# Side-chain replacements in a nanobody against an NADH:quinone oxidoreductase

The target was the FMN-dependent NADH:quinone oxidoreductase from the PVC group.

Target sequence: MNVLRVIANPKPVEQSASLKIEAAFMAALQQKHPDAQVTTINVFQDDVPQLDALLLPAFFGAPPANAEIERRRDRQRELLAMFLAADLVVIASPVWNFNGPPQLKAFIDAIMVAGKTFKYTANGPIGLVPEKKVVVCYASGMLYDHGQPPQQTLTPMLTTQLGFMGITNVTLIGAQGQGAGREKAAATLAAAIEKAQAAAAQF

Starting nanobody, numbered sequentially along the chain: QLQLVESGGGLVQAGGSMRLSCAASGSIAGSTMGWHRQAPGKQRELVAAILDDDTSYDDSVKGRFTISRDNTKNTVYLQMNSLKVEDTAVYYCARLPPFPGGDTYWGQGTQVTVSS

The predicted pose of the binder on its target:
């Protein structure tokens, strides 16, 4: 089993609910699959190029404007290759301002590639990686549950993007209300950790 | 900015053949290229698409139309055989975006008219 971890939280694990959930998932997963091959991308520590005016044409196959743009294009291709090689992708992210960090979006931009993860057909686009599985471990200060405004948009954004690539096996494990007092935060985190451990048994 | 220029359109009798060409001002390697058509009063529709060796066709043209490309000339072709009156349309060459929601680059179009 090839597992790709996408760490989209800049905090150390002891200070982050999303990273604690992901760590609990990974610990249980590795106990079940001791031979699992794990690759980690930390979007705050590793090079994850952000699309801009100079990088975008190189994405289309235009010659890079300079060596730095060439390096960034090559790094995007490496990120895509890591994603394509994975059977399971595990994403850890906070909810910031109703969504995820912009660095997580930069990773998503690197992997949504025509001819690799989706393609155009005369009957509309189709996804090319329906066999992949994704687990999203997330946390927020506010409670967004129960369909009441305001709503967080991190998990709808990810499920839309993953679904476009054909990925429908998506497990969402969230600890909301981390800013709603110490007891509430601890309770929602503990519940998310138990859910993460149970979910890992299914892979 | 990529520019696309179509050529080869005109008048043809039903049952006839025609070849359209699309010259690109820059590299088309690694891009999805398409031929779309728009008949009067209808929406523009994708009839053929090509990425590398992978091709896709609308059912109405499958077996009659062939999309191909020559990356050394930055040119895309549409060979249209067994033409029918319902194939009458303005045909547009397009480069489809590398990611969803990106920009489609369009040519100016070339008229194909199939007479009975």
């Amino acid at each position: 089993m090839n597992v790709l971890r996408v760490i989209a939280n800049p905090k150390p694990v002891e200070q982050s609910a999303s990273l604690k959930i992901e760590a609990a998932f990974m610990a249980a997963l590795q106990q079940k699959h001791p031979d699992a091959q794990v690759t980690t991308i930390n979007v705050f520590q590793d090079d994850v190029p952000q699309l801009d005016a100079l990088l975008l044409p190189a994405f289309f196959g235009a010659p890079p404007a300079n060596a730095e743009i060439e390096r960034r294009r090559d790094r995007q291709r490496e990120l895509l290759a890591m994603f394509l090689a994975a059977d399971l992708v595990v994403i850890a992210s906070p909810v910031w301002n109703f969504n995820g960090p912009p660095q997580l979006k930069a990773f998503i931009d690197a992997i949504m590639v025509a001819g690799k993860t989706f393609k155009y057909t005369a009957n509309g686009p189709i996804g090319l990686v329906p066999e992949k599985k994704v687990v999203v471990c997330y946390a927020s200060g506010m409670l967004y549950d129960h369909g009441q405004p305001p709503q967080q948009t991190l998990t709808p954004m990810l499920t839309t993007q993953l679904g476009f690539m054909g990925i429908t096996n998506v497990t969402l494990i969230g600890a909301q209300g981390q800013g709603a007092g110490r007891e509430k935060a601890a309770a929602t985190l503990a519940a998310a950790i138990e859910k993460a451990q149970a979910a890992a048994a299914q892979f | 900015q990529l520019q696309l220029v179509e050529s080869g359109g005109g008048l043809v009798q039903a049952g006839g053949s025609m070849r359209l060409s699309c010259a690109a001002s820059g590299s088309i390697a690694g891009s999805t290229m398409g031929w779309h058509r728009q008949a009067p009063g209808k929406q523009r529709e994708l009839v053929a698409a090509i990425l590398d060796d992978d091709t896709s066709y609308d059912d109405s043209v499958k077996g009659r139309f062939t999309i191909s490309r020559d990356n050394t000339k930055n040119t895309v072709y549409l060979q249209m055989n067994s033409l029918k009156v319902e194939d009458t349309a303005v045909y547009y060459c397009a480069r489809l975006p590398p990611f969803p929601g990106g920009d489609t680059y369009w040519g100016q179009g070339t008229q194909v008219t199939v007479s009975s």

All structures and outcomes described here were computed predictions, unverified by measurement.

## Leucine 96 to tyrosine, proline 100 to leucine

Once leucine 96 to tyrosine and proline 100 to leucine were introduced, the nanobody became a far weaker predicted binder. In the parent sequence's CDR3, Leu96 lay against target Tyr120, and Pro100 against target Phe118 and Phe164. The candidate could not be placed reliably, perhaps because this aromatic patch left little room for larger side chains.

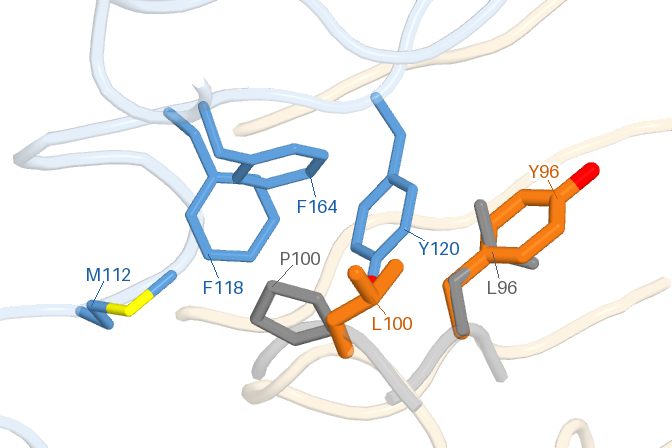
Proline 100 to leucine and leucine 96 to tyrosine, old side chains gray and new ones orange, with target Met112, Phe118, Tyr120 and Phe164 in blue. Here and below, any dashes link polar atoms that lie close in one sampled model; some don't hold up in repeat predictions, and the text doesn't count them.

## Threonine 32 to alanine, proline 97 to glycine

With threonine 32 to alanine and proline 97 to glycine, the candidate ranked far below the parent sequence in predicted binding. Both original residues met target Tyr120, which also hydrogen-bonded to the Pro97 backbone. No dependable complex emerged. Smaller side chains may have uncovered the ring, and glycine may have loosened CDR3.

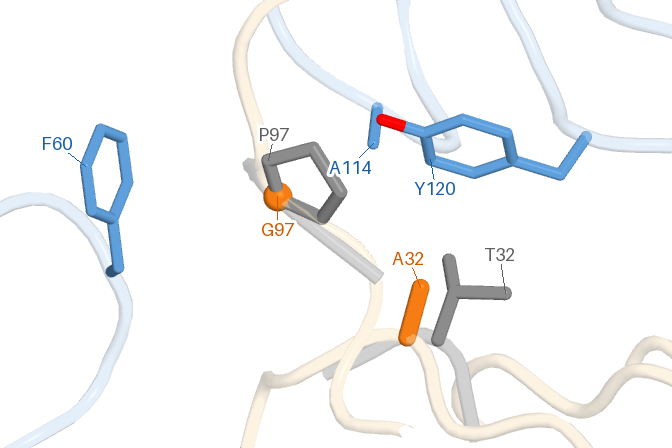
Proline 97 to glycine and threonine 32 to alanine, with target Phe60, Ala114 and Tyr120.

## Aspartate 54 to asparagine, proline 100 to methionine

Changing aspartate 54 to asparagine and proline 100 to methionine sharply reduced predicted affinity. Asp54 in CDR2 had formed a salt bridge with target Lys119, which neutral asparagine could not reproduce. Methionine replaced the rigid ring beside target Phe118 and Phe164 with a flexible chain. Either could have mattered, but the new geometry was uncertain.

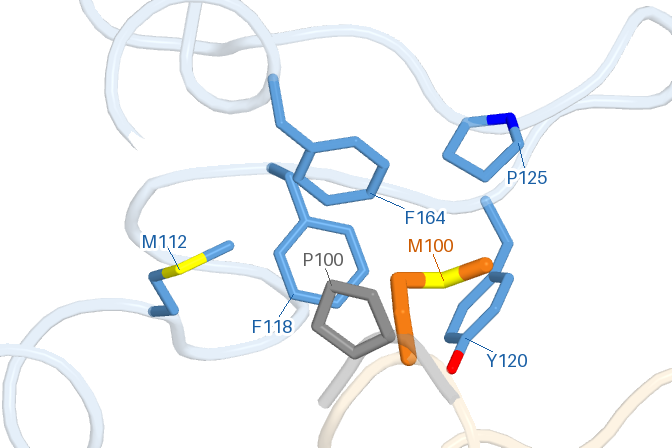
Proline 100 to methionine, with target Phe118, Tyr120 and Phe164.

## Threonine 32 to isoleucine, serine 56 to glycine

Binding was computed for threonine 32 to isoleucine with serine 56 to glycine, and the result was a large loss. Ser56 in CDR2 had rested on target Thr121 and hydrogen-bonded to the Ala122 backbone. Glycine removed that side chain, while isoleucine added bulk beside target Tyr120. Both were plausible costs in a candidate whose placement remained unresolved.

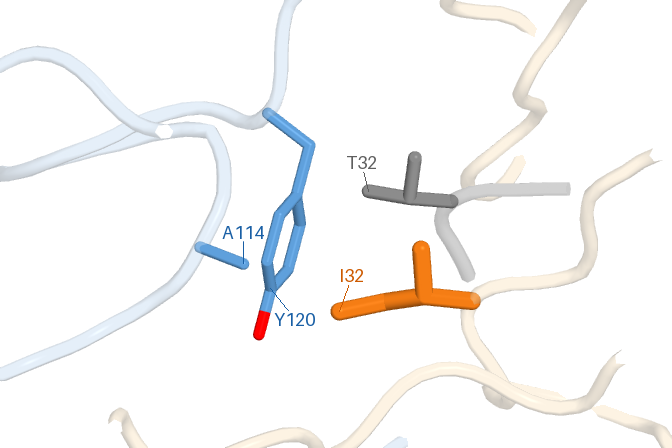
Threonine 32 to isoleucine, with target Ala114 and Tyr120.

## Arginine 95 to isoleucine, proline 98 to tryptophan

With arginine 95 to isoleucine and proline 98 to tryptophan in place, the nanobody was predicted to underperform the parent sequence badly. Arg95 had only grazed target Phe60, whereas Pro98 sat against it and shared a backbone hydrogen bond with target Ala114. A bulky indole may have distorted CDR3, though no trustworthy arrangement was obtained.

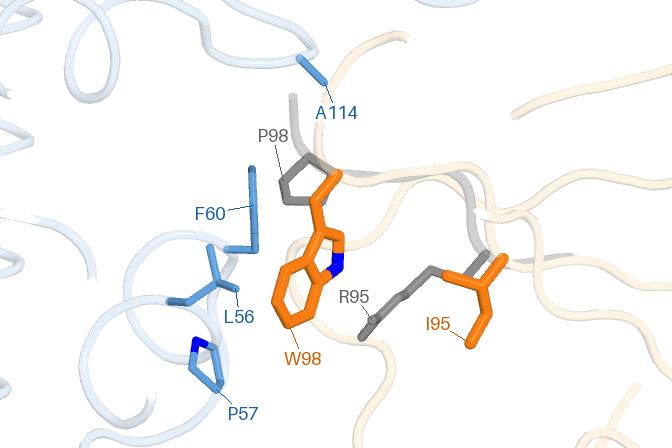
Proline 98 to tryptophan and arginine 95 to isoleucine, with target Leu56, Phe60 and Ala114.

## Alanine 29 to tyrosine, threonine 32 to isoleucine

Once alanine 29 to tyrosine and threonine 32 to isoleucine entered CDR1, predicted binding became far weaker. Ala29 had made no lasting contact, and the candidate's contacts could not be assigned. This second loss involving Ile32 suggested that threonine better suited target Tyr120, although isoleucine was never tested alone.

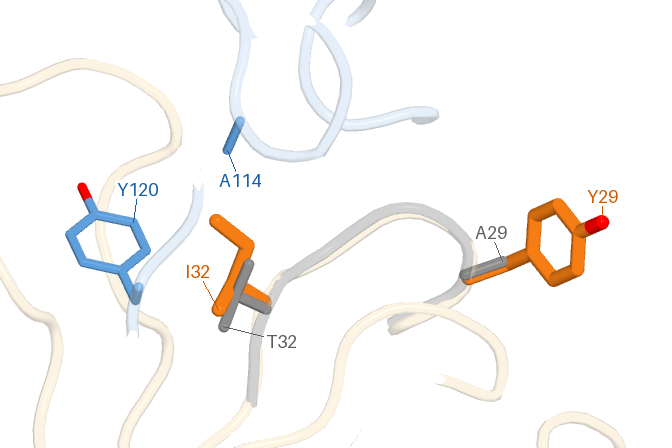
Alanine 29 to tyrosine and threonine 32 to isoleucine, overlaid on the parent's pose, with target Ala114 and Tyr120.

## Threonine 32 to phenylalanine, serine 56 to histidine

With threonine 32 to phenylalanine and serine 56 to histidine, the candidate fell far below the parent sequence in modelled binding. Two small hydroxyl-bearing residues facing target Tyr120 to Ala122 gave way to rings. Crowding was a reasonable inference, but there was no credible complex to confirm it.

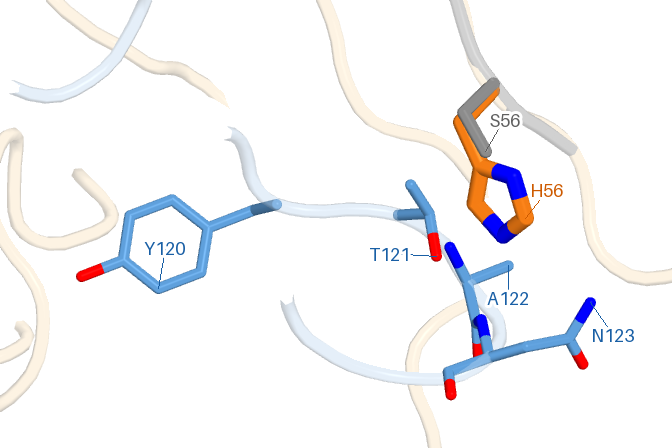
Serine 56 to histidine, overlaid on the parent's pose, with target Tyr120 through Asn123.

## Leucine 96 to tryptophan, proline 98 to leucine

The replacements leucine 96 to tryptophan and proline 98 to leucine reduced predicted affinity. Trp96 still met target Tyr120 and Leu98 still met target Phe60, but the backbone hydrogen bond to target Ala114 disappeared. New contacts, from binder Leu51 to target Ala114 and from binder Phe99 to target Leu51, apparently did not compensate for the altered loop.

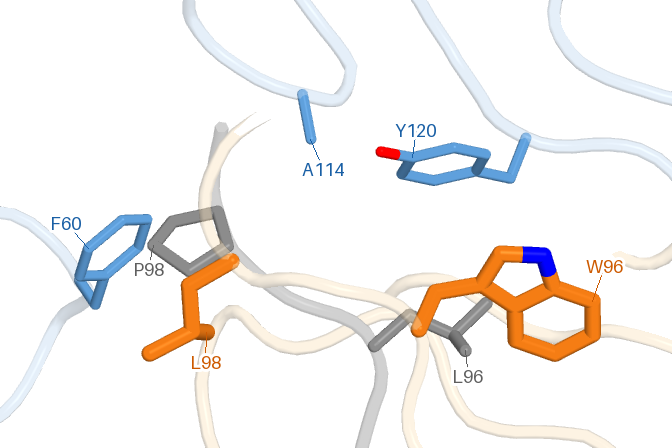
Proline 98 to leucine and leucine 96 to tryptophan, with target Phe60, Ala114 and Tyr120.

## Alanine 29 to isoleucine, leucine 51 to tryptophan

Binding was modelled for alanine 29 to isoleucine with leucine 51 to tryptophan, and the result was a steep loss. Binder Leu51 in CDR2 had lain against target Gly115, where the backbone may have left no space for an indole. The candidate's orientation was too uncertain to tell.

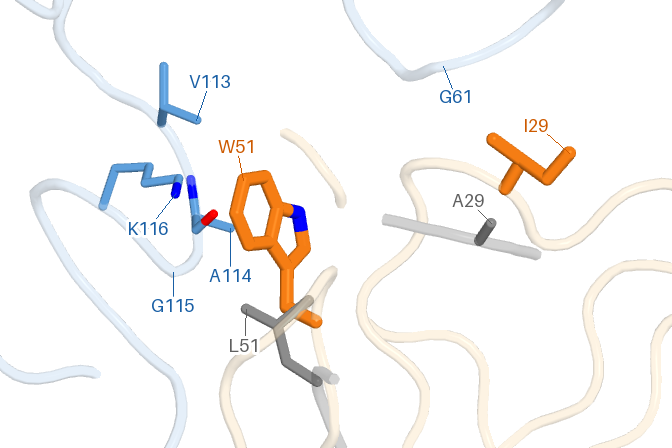
Leucine 51 to tryptophan and alanine 29 to isoleucine, with target Gly61, Ala114 and Gly115.

## Serine 31 to asparagine, phenylalanine 99 to leucine

With serine 31 to asparagine and phenylalanine 99 to leucine in place, the nanobody was predicted to outbind the parent sequence, and both were carried forward. Phe99 had engaged target Leu56, whereas Leu99 reached target Leu51, Leu56 and Phe60, suggesting that a branched aliphatic chain fitted this hydrophobic surface better. Asn31, like serine, only brushed Phe60. Binder Leu51 gained contact with target Ala114, while Pro98 lost its hydrogen bond there, so that bond appeared dispensable.

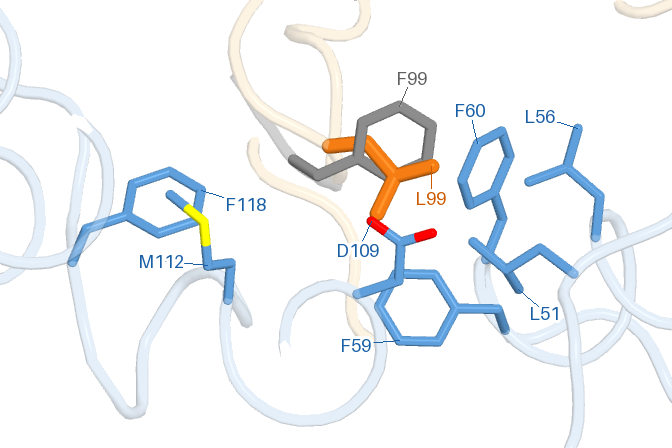
Phenylalanine 99 to leucine, with target Leu51, Leu56, Phe59 and Phe60.

## Serine 27 to tryptophan, alanine 29 to valine

Once serine 27 to tryptophan and alanine 29 to valine were introduced, the candidate became a tighter predicted binder and the new parent sequence. Ser27 in CDR1 had lacked a stable partner. Trp27 covered target Gly61, Ala62 and Pro63 and hydrogen-bonded to the Gly61 backbone. Such small residues leave a loop accessible to a broad indole, which plausibly explained the gain. Val29, like alanine, merely skimmed target Phe60 and Gly61, though its contribution could not be separated.

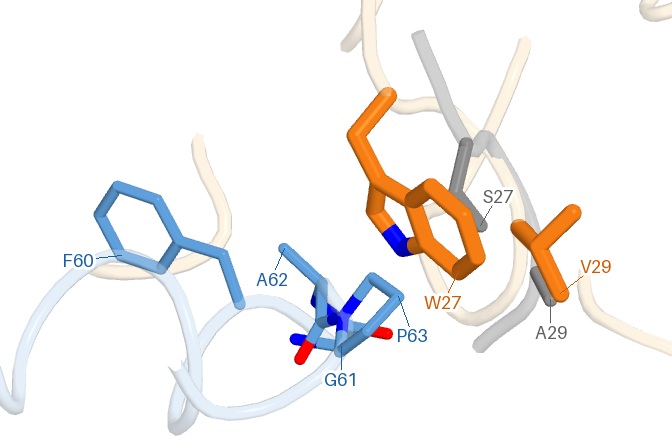
Serine 27 to tryptophan and alanine 29 to valine, with target Phe60 through Pro63.

## Tryptophan 27 to serine, leucine 99 to phenylalanine

With tryptophan 27 to serine and leucine 99 to phenylalanine, the candidate ranked below the parent sequence in predicted binding. Ser27 gave up the contacts with target Gly61 to Pro63. Leu99 had by now settled against target Phe59 and Phe60, whereas Phe99 met target Leu51, Leu56 and Phe59. The double reversion agreed with the preceding gains without separating the two positions.

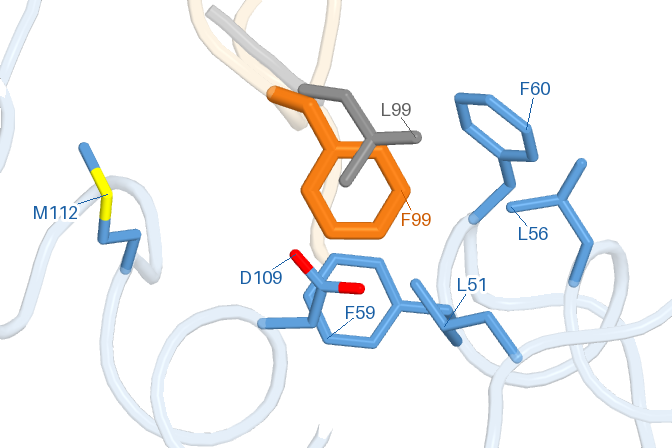
Leucine 99 to phenylalanine, with target Leu51, Leu56, Phe59 and Phe60.

## Aspartate 54 to asparagine, tyrosine 57 to phenylalanine

Changing aspartate 54 to asparagine and tyrosine 57 to phenylalanine lowered expected affinity. The salt bridge to target Lys119 vanished, and binder Leu99 lost target Phe59. Either ring at position 57 made only glancing contact with target Ala122, so the missing charge seemed the likelier cause.

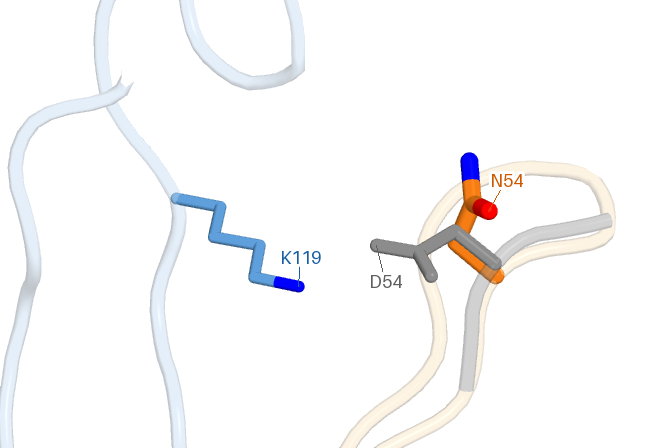
Aspartate 54 to asparagine, with target Lys119.

## Tryptophan 27 to methionine, leucine 96 to tryptophan

Binding was computed for tryptophan 27 to methionine with leucine 96 to tryptophan, and the result was a large loss against the parent sequence. Met27 retained only target Ala62. The parent's hydrogen bond from Asn31 to the target Phe60 backbone also disappeared, as did the Leu99 contact with target Phe59. Trp96 still met target Tyr120, but it had now featured in two losses and may have shared responsibility.

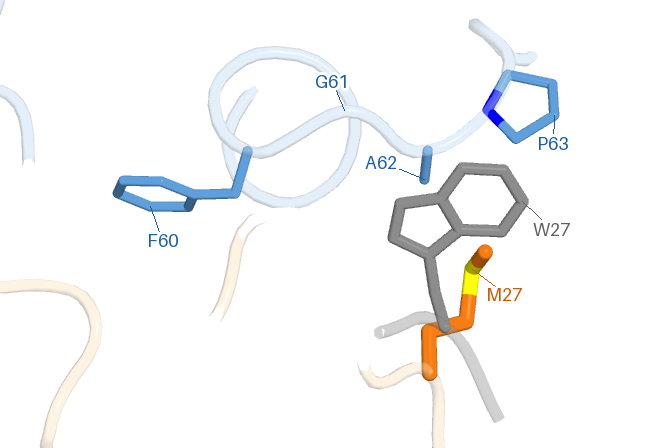
Tryptophan 27 to methionine, with target Phe60 through Pro63.

## Aspartate 58 to leucine, proline 97 to methionine

With aspartate 58 to leucine and proline 97 to methionine in place, the nanobody was predicted to bind far less well than the parent sequence. Met97 preserved both the packing and the backbone hydrogen bond with target Tyr120, and position 58 lost only a marginal contact with target Asn123. The contacts did not explain so large a loss, though proline's rigidity may have mattered.

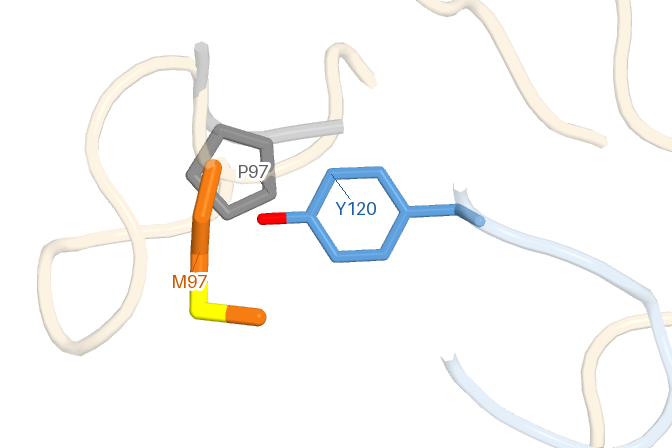
Proline 97 to methionine, with target Tyr120.

## What the predictions favored

The best design combined serine 27 to tryptophan, alanine 29 to valine, serine 31 to asparagine and phenylalanine 99 to leucine. It ranked far above the start in predicted binding, with an interface modelled at moderate confidence.

Final sequence: QLQLVESGGGLVQAGGSMRLSCAASGWIVGNTMGWHRQAPGKQRELVAAILDDDTSYDDSVKGRFTISRDNTKNTVYLQMNSLKVEDTAVYYCARLPPLPGGDTYWGQGTQVTVSS

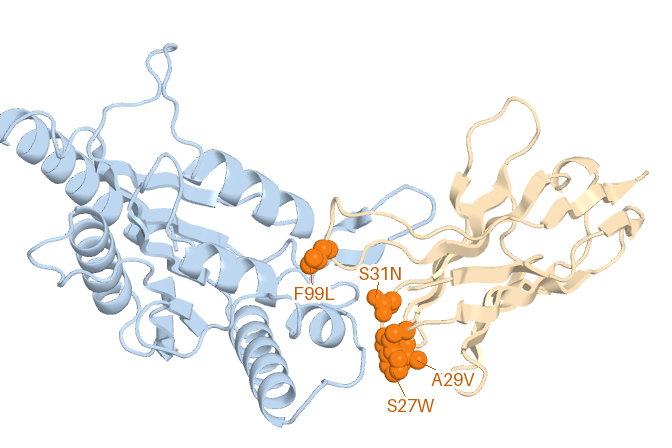
The final complex, with the target pale blue, the binder pale orange and the replaced side chains as orange spheres.

The predictions favored a compact, hydrophobic, proline-rich CDR3 against the target's aromatic residues. Binder Leu96 and Pro97 met Tyr120, Pro98 met Phe60, Leu99 met Phe59 and Phe60, and Pro100 met Phe118 and Phe164.

In CDR1, they favored a large aromatic hydrogen-bond donor at position 27 for the target's Gly61 to Pro63 loop, an amide at 31 for the Phe60 backbone, and threonine at 32 beside Tyr120. In CDR2, the preferred set was leucine at 51 against target Ala114, a negative charge at 54 for Lys119, and a small polar residue at 56 for Thr121 and Ala122. Framework Leu46, never varied, also met target Ala122.

Because replacements came in pairs, each preference remained an inference. The changes to avoid, on these predictions, were removing CDR3 prolines, neutralizing Asp54, shrinking Trp27, replacing Thr32, and placing bulky rings at binder positions 51, 56 or 96.